Researcher: The target is small ribosomal subunit protein bS6 from Bacillota.

Target sequence: MGAKKASRRPKLGGANMKKYEIMYILNATLEETARKEEVSKLQSILEKNGAKVTDTKEWGVKDLAYPIKKQSKGYYVVLKVSAEAASLKEFDRLAKLDTNVIRHLITVDQD

Starting antibody Fv: VH: QVQLQESGPGLVKPSQTLSLTCSFSGFSLSVYLVGVGWIRQPSGKGLEWLAHIDWDDNKRYNPSLKSRLTISKDTSKNQVSLKITSVTAADTAVYFCARGVSKGTPGDSWGQGTLVTVSS VL: DIQMTQSTSSLSASVGDRVTITCRASQSVLFALNWYQQKPGKAVKLLIRWTIALQSGVPSRFSGSGSGTDYTLTISSLQQEDFATYFCQQGTSLPPTFGQGTKLEIK

Modelled complex:
Amino acid sequence: MGAKKASRRPKLGGANMKKYEIMYILNATLEETARKEEVSKLQSILEKNGAKVTDTKEWGVKDLAYPIKKQSKGYYVVLKVSAEAASLKEFDRLAKLDTNVIRHLITVDQD
Amino acid sequence: QVQLQESGPGLVKPSQTLSLTCSFSGFSLSVYLVGVGWIRQPSGKGLEWLAHIDWDDNKRYNPSLKSRLTISKDTSKNQVSLKITSVTAADTAVYFCARGVSKGTPGDSWGQGTLVTVSS
Amino acid sequence: DIQMTQSTSSLSASVGDRVTITCRASQSVLFALNWYQQKPGKAVKLLIRWTIALQSGVPSRFSGSGSGTDYTLTISSLQQEDFATYFCQQGTSLPPTFGQGTKLEIK
């Protein structure tokens, strides 16, 4: 009968964890220190919201054939993550607000 | 593991409504970002995207055909349906359903297709 | 709609050849470019998404490149099973649109 008070903490190792791939493109004019901070910030958003980042690949600076937000180049990062939908929705929300993130795409990972 | 299979009437008369069903297994439409869509291919021609329905019941239609298309899902049956009203010979094609797993990628896994012929 | 043009409708090649298939968009598609393989009687197969990302289970001899309006699919050493029709597809704007296809035939 007695309900436990709900913790603010999500269930550890939740059964709803699925594999996803996230690609995001950063402003290429960021200096190396600022870029590393941005990569760390975006990974921290995921981890603080219960996601596990299992792989990070930095594809580096690439030309944008059409300027996005007045940028002709972007810095590409690809993450493999294990996450619940809520973690990804929060990442999506915050990435849209981040002026250093030109674009991001979240894909369900097939394997 | 992921499998999709189209079923349809084979032959439909002009002016009638074409009804298609996609039955799938190995995934659920309740998973964030997952959706199922429809693509068709007239004989000897290219692929034309028709419609898509996602996990959150958001529906997208090809604007050139939107007035004639209705997509729906039954998550508990693992089925997605497409109706095309007022068909003509131009609707003769192989119809594919496909799973989408991200914005902008209409098919990471496809069915084998079902031929629909519109003829008097 | 964004038109996707594959200027070569048919291409002849031999096993072992390096093959490049091109695709041009009427507007920039901003890296959102996919490649598909179609064989008669078989389900269409996604090969490459986001211009360069190889789909799981696709052999490493397949690769993609490009930016803006101009994109390519490369097969580094053609195998017998690679004879098929290849389509590009843009995912930037509704509706997603496909190129008309390039049929790769045995020489």

Modeller: Every structure and binding outcome here is a prediction from modelled complexes, and none is measured.

Researcher: Numbering sequentially along each chain, the first substitution is VL I52S in CDR-L2, where the isoleucine rests on the target's Trp59. What happens?

Modeller: It is predicted to weaken binding, so the starting design remains our reference, the best so far. The variant has no reliable pose. Serine is probably too small and polar to cover the tryptophan ring.

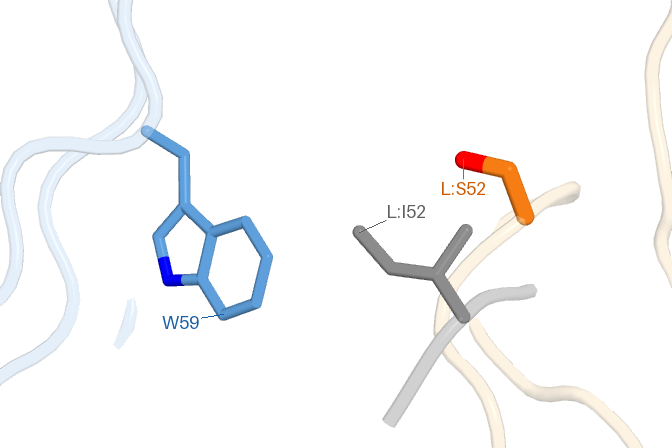
VL I52S beside target Trp59, with the old side chain gray, the new one orange and the target's residues blue. The close-ups each come from a single predicted structure, whose polar contacts are dashed; the discussion ignores those that don't recur across predictions.

Researcher: VL Leu30 in CDR-L1 touches target Tyr66 and Ile68. What about L30Y?

Modeller: That is predicted to be neutral, and the reference stays. The tyrosine lies against target Arg103 instead, apparently an even trade.

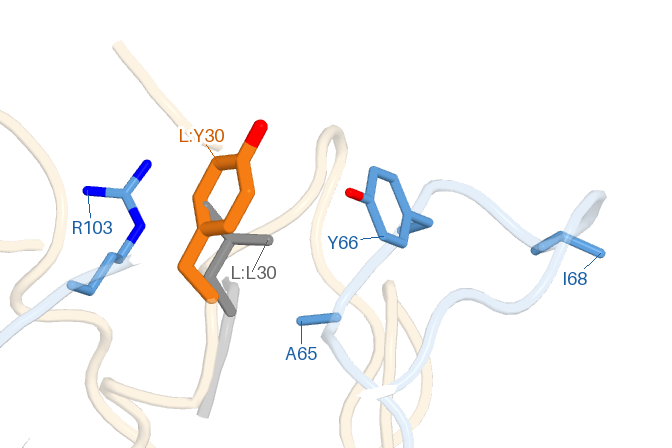
VL L30Y with target Ala65, Tyr66, Ile68 and Arg103.

Researcher: Nearby, VL Ser28 also meets target Tyr66. How does S28W fare?

Modeller: Expected binding is about the same, so it is not kept. The tryptophan covers target Ala65 and Tyr66, and VL Trp50 picks up target Val78 and Thr107. The contacts don't explain why this brings no gain.

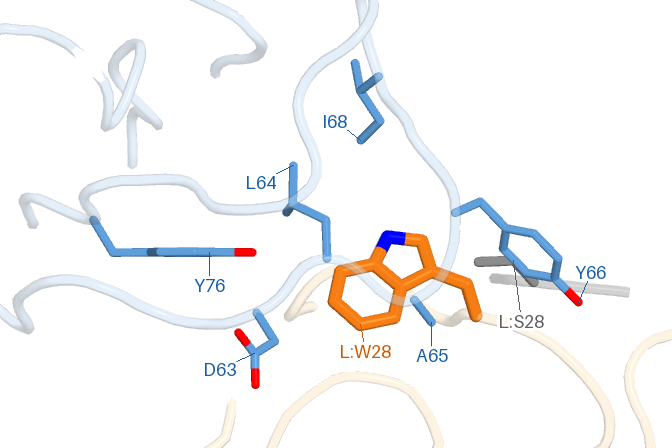
VL S28W with target residues including Ala65 and Tyr66.

Researcher: And VH R99Y in CDR-H3, where the arginine only grazes target Gln110?

Modeller: It is expected to hurt and is dropped. No dependable pose emerges. So faint a contact hardly accounts for the loss, though the arginine may support the loop's shape.

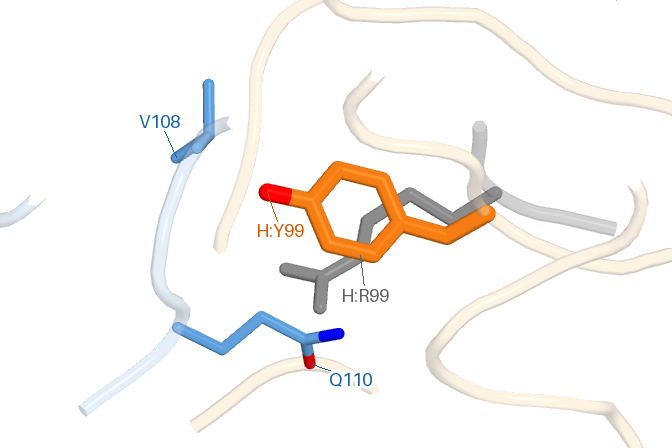
VH R99Y near target Val108 and Gln110.

Researcher: VH Thr105, in the same loop, has no consistent target contact. What does T105I do?

Modeller: It gives a better predicted binder, which becomes the reference. The isoleucine just brushes target Thr107, too little to explain much. A more hydrophobic side chain may suit the surface of that strand.

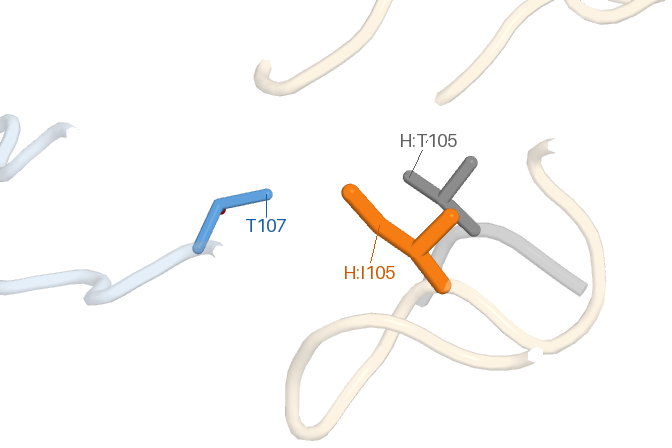
VH T105I beside target Thr107.

Researcher: This round pairs VH G26L and Y32R in CDR-H1. The glycine makes no lasting contact, while the tyrosine nestles against target Tyr20, Ala85, Leu88 and Lys89.

Modeller: The pair is predicted to be strongly deleterious, and the Fv cannot be placed with confidence. Arginine would bring positive charge to a largely nonpolar patch beside a lysine, although losing the flexible glycine could also contribute.

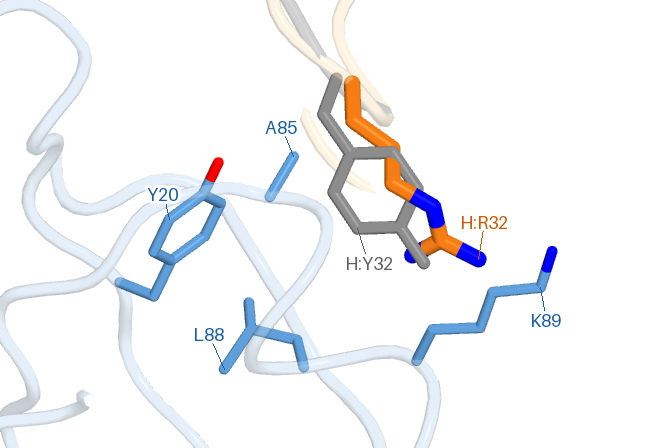
VH Y32R with target Tyr20, Ala85, Leu88 and Lys89.

Researcher: What about VH Y32V at that same patch, together with VL A32W, whose alanine lightly touches target Arg103?

Modeller: That is a far poorer predicted binder than the reference, again without a trustworthy pose. Valine may be too short to span the patch, or tryptophan may crowd the interface. The two effects aren't separated.

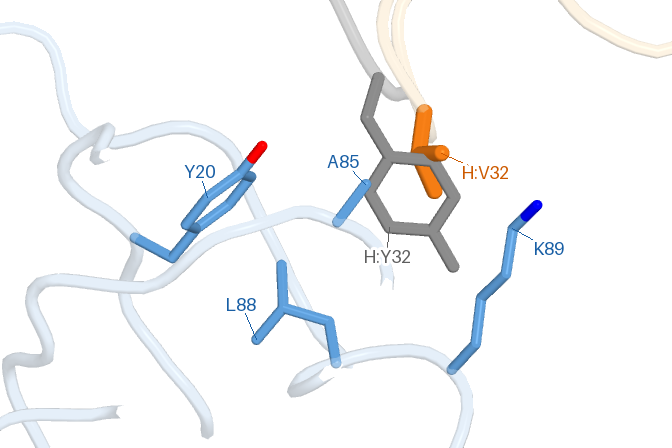
VH Y32V with target Tyr20, Ala85, Leu88 and Lys89.

Researcher: In the reference, VH Arg99 now leans on target Gln110, and VL Leu30 skims target Arg103. How do VH R99A and VL L30D do together?

Modeller: They are predicted to weaken binding greatly, and the reference holds. No convincing pose results. Alanine might remove support from CDR-H3, and aspartate is costly to shield from water, but either could be responsible.

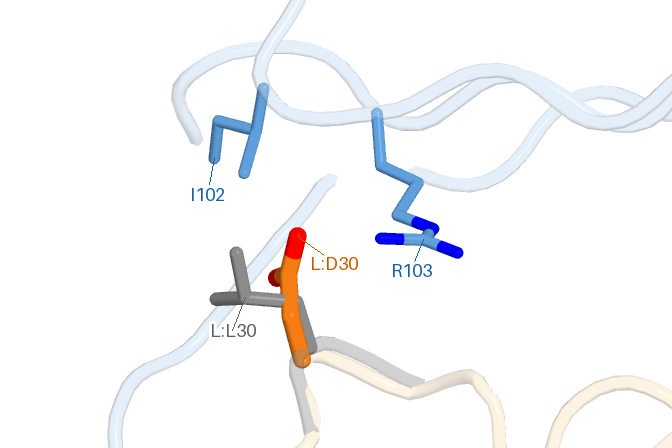
VL L30D, with the variant laid onto the earlier design's pose, near target Ile102 and Arg103.

Researcher: Next come VL R49K and G91Y. The framework arginine forms a salt bridge with target Glu21, close to the like charge of target Lys80. The glycine, in CDR-L3, has no regular partner.

Modeller: Predicted binding strengthens greatly, and both enter the reference. The pose shifts. VL Lys49 bridges target Glu21 and Asp109, still near Lys80, while VL Tyr91 and VH Ile105 both settle on target Leu105. VH Ser102 gains a hydrogen bond to the backbone of target Ile106. Burying the leucine plausibly helps, but neither substitution can be credited alone.

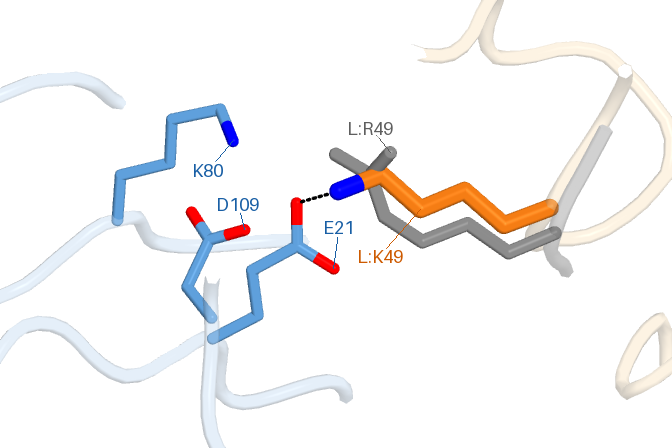
VL R49K, with the old binder laid onto the new pose, near target Glu21, Lys80 and Asp109.

Researcher: VH Val34 in CDR-H1 sits against target Val108. What does V34W change?

Modeller: It is predicted to be deleterious, so valine stays. Tryptophan keeps that contact, and other binder residues gain contacts with target Thr107 and Gln110, but the backbone of VH Tyr32 loses its hydrogen bond to target Tyr20. The bulk probably nudges CDR-H1 out of position.

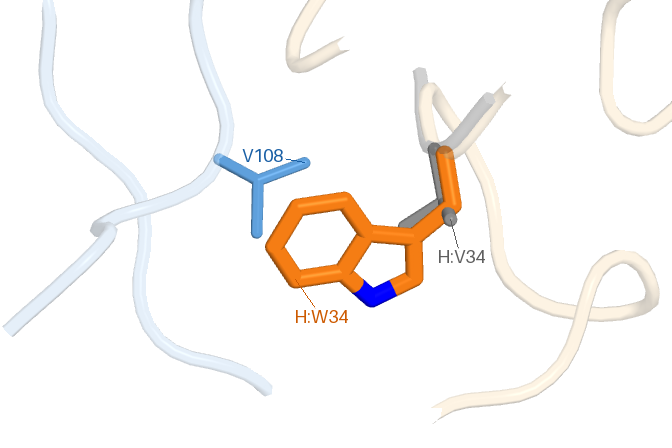
VH V34W beside target Val108.

Researcher: And VH V34L at that same contact, combined with VL S28M? The serine now hydrogen-bonds to the backbone of target Leu64.

Modeller: The combination is expected to hurt badly and is set aside. Leucine still touches target Val108, but VH Tyr32 again loses its bond to target Tyr20. Methionine exchanges the serine's hydrogen bond for packing on target Ala65. Losing both bonds may explain the size of the drop.

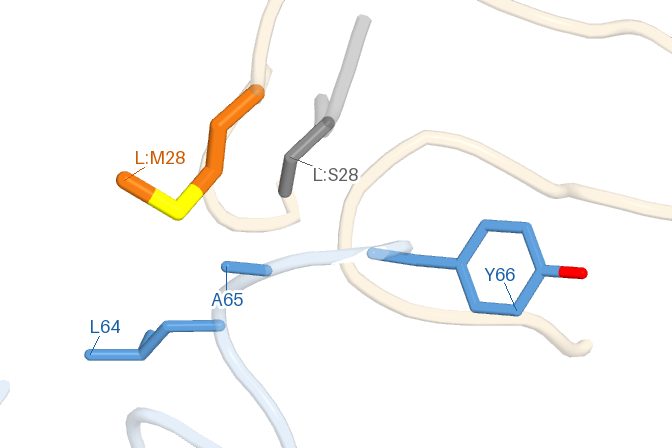
VL S28M with target Leu64, Ala65 and Tyr66.

Researcher: What about VH D108T with VL K49R? The CDR-H3 aspartate scarcely reaches target Gln110, and the lysine pairs with target Glu21 and Asp109.

Modeller: Together they are predicted to be beneficial, giving a new reference. VH Thr108 packs against target Gln110 and hydrogen-bonds to it through its own backbone. The restored VL Arg49 bridges target Glu21 and Asp111, with Lys80 still close. VH Val101 and VL Gln55 also engage target Gln110, and VL Ser56 bonds to target Asp111. The target's C-terminal tail seems better held, though each substitution's share is unknown.

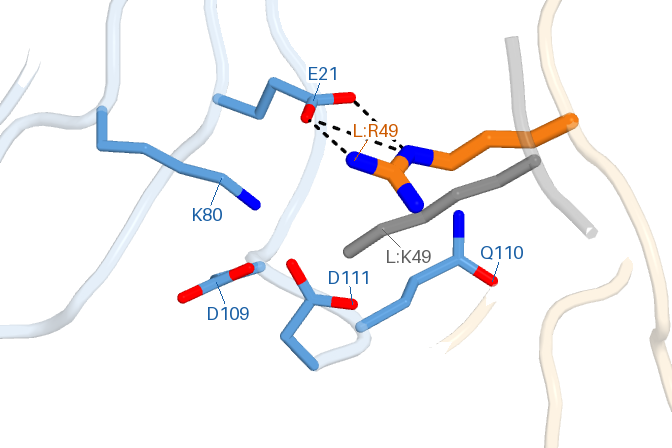
VL K49R with target Glu21, Lys80, Asp109, Gln110 and Asp111.

Researcher: VH Val101 in CDR-H3 contacts target Thr107, Val108 and Gln110, with a backbone-to-backbone hydrogen bond to Val108. How does V101I compare?

Modeller: Predicted binding is essentially unchanged, so valine remains. Isoleucine preserves all those contacts, presumably because it is also beta-branched and suits an extended backbone.

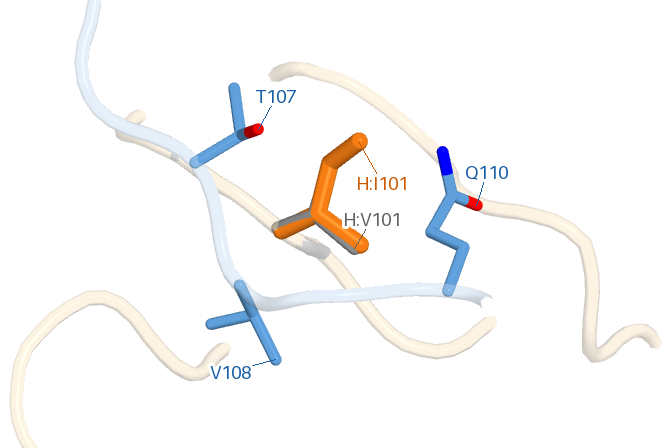
VH V101I with target Thr107, Val108 and Gln110.

Researcher: And VH V101P at that site, along with VH L33R, whose leucine lies on target Tyr20 and Ile106?

Modeller: This is a much poorer predicted binder. Arginine keeps the leucine's contacts and adds a salt bridge to target Asp92. Proline retains only target Thr107 and loses the backbone bond, as might be expected without an amide hydrogen. Links to target Gln110 and Asp111 also go. That casts suspicion on proline without clearing arginine.

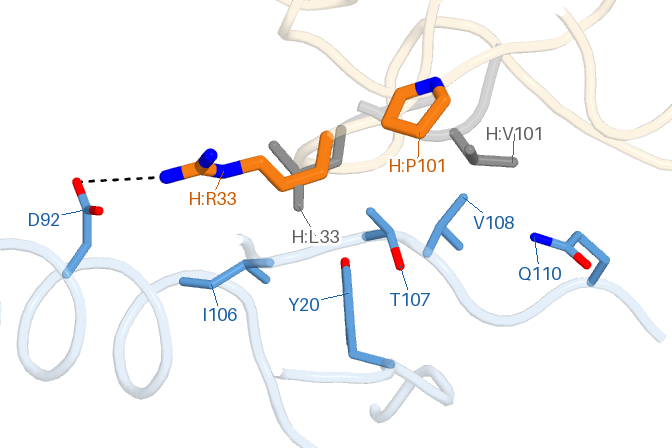
VH L33R and V101P with target Tyr20, Asp92, Ile106, Thr107, Val108 and Gln110.

Researcher: Suppose that valine changes by VH V101Y, alongside VL S56N. The CDR-L2 serine touches target Asp111 and bonds to it through its backbone.

Modeller: The pair is predicted to weaken binding and is not kept. Tyrosine packs on the valine's partners but lacks the backbone bond, and asparagine hardly meets target Asp111. VH Thr108 also loses its bond to target Gln110. Either substitution could be loosening the tail.

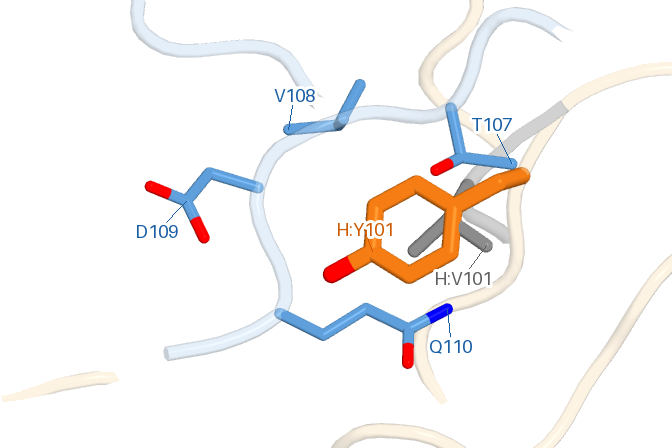
VH V101Y with target Thr107, Val108, Asp109 and Gln110.

Researcher: What does VH V101W do alone, against the same stretch of target?

Modeller: It is expected to hurt. Tryptophan touches only target Thr107, and the backbone bond disappears. Although VH Thr108 adds a hydrogen bond to target Gln110, VL Arg49, Gln55 and Ser56 lose bonds to the tail. A large ring probably pushes this segment away, whereas isoleucine fits.

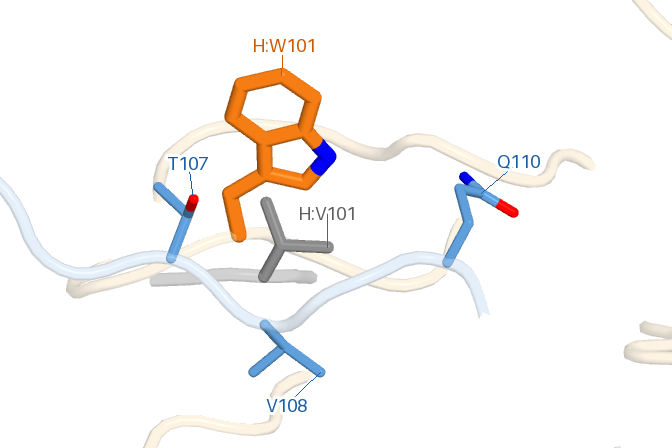
VH V101W with target Thr107, Val108 and Gln110.

Researcher: Which design is best overall?

Modeller: The reference from round twelve, a far better predicted binder than the start, with a confidently modelled interface. It carries VH T105I, VH D108T and VL G91Y, with VL position 49 back at arginine.

Its sequence: VH: QVQLQESGPGLVKPSQTLSLTCSFSGFSLSVYLVGVGWIRQPSGKGLEWLAHIDWDDNKRYNPSLKSRLTISKDTSKNQVSLKITSVTAADTAVYFCARGVSKGIPGTSWGQGTLVTVSS VL: DIQMTQSTSSLSASVGDRVTITCRASQSVLFALNWYQQKPGKAVKLLIRWTIALQSGVPSRFSGSGSGTDYTLTISSLQQEDFATYFCQQYTSLPPTFGQGTKLEIK

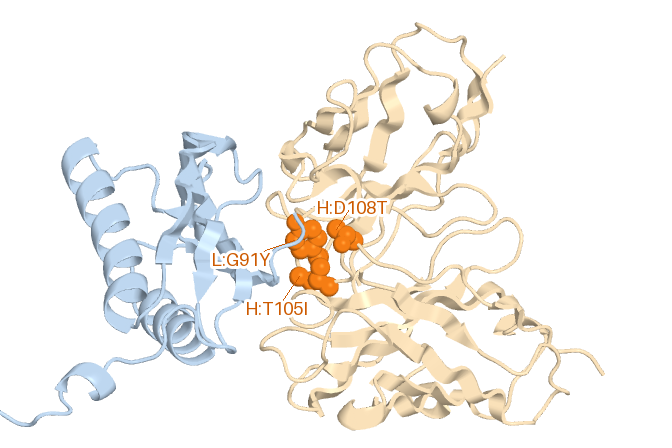
The final complex, with the target pale blue, the binder pale orange and side chains that differ from the start as orange spheres.

Researcher: So what does this target want from a binder?

Modeller: The predictions favor hydrophobic cover for its strands: VL Trp50, VL Tyr91 and VH Ile105 around target Leu105, and VL Ile52 on target Trp59. They also favor keeping aromatic VH Tyr32 between target Tyr20 and the neighbouring helix, and a compact, beta-branched residue at VH 101 that pairs its backbone with target Val108. At the acidic tail, they prefer hydrogen bonds from VH Thr108, VL Gln55 and VL Ser56, plus a positive charge at VL 49 that also reaches target Glu21.

They argue against bulky rings at VH 34 or 101, tyrosine at VH 99 and a small polar residue at VL 52. Added bulk at VL 28 or 30 brings no predicted gain, and new side-chain contacts are not expected to make up for lost backbone hydrogen bonds.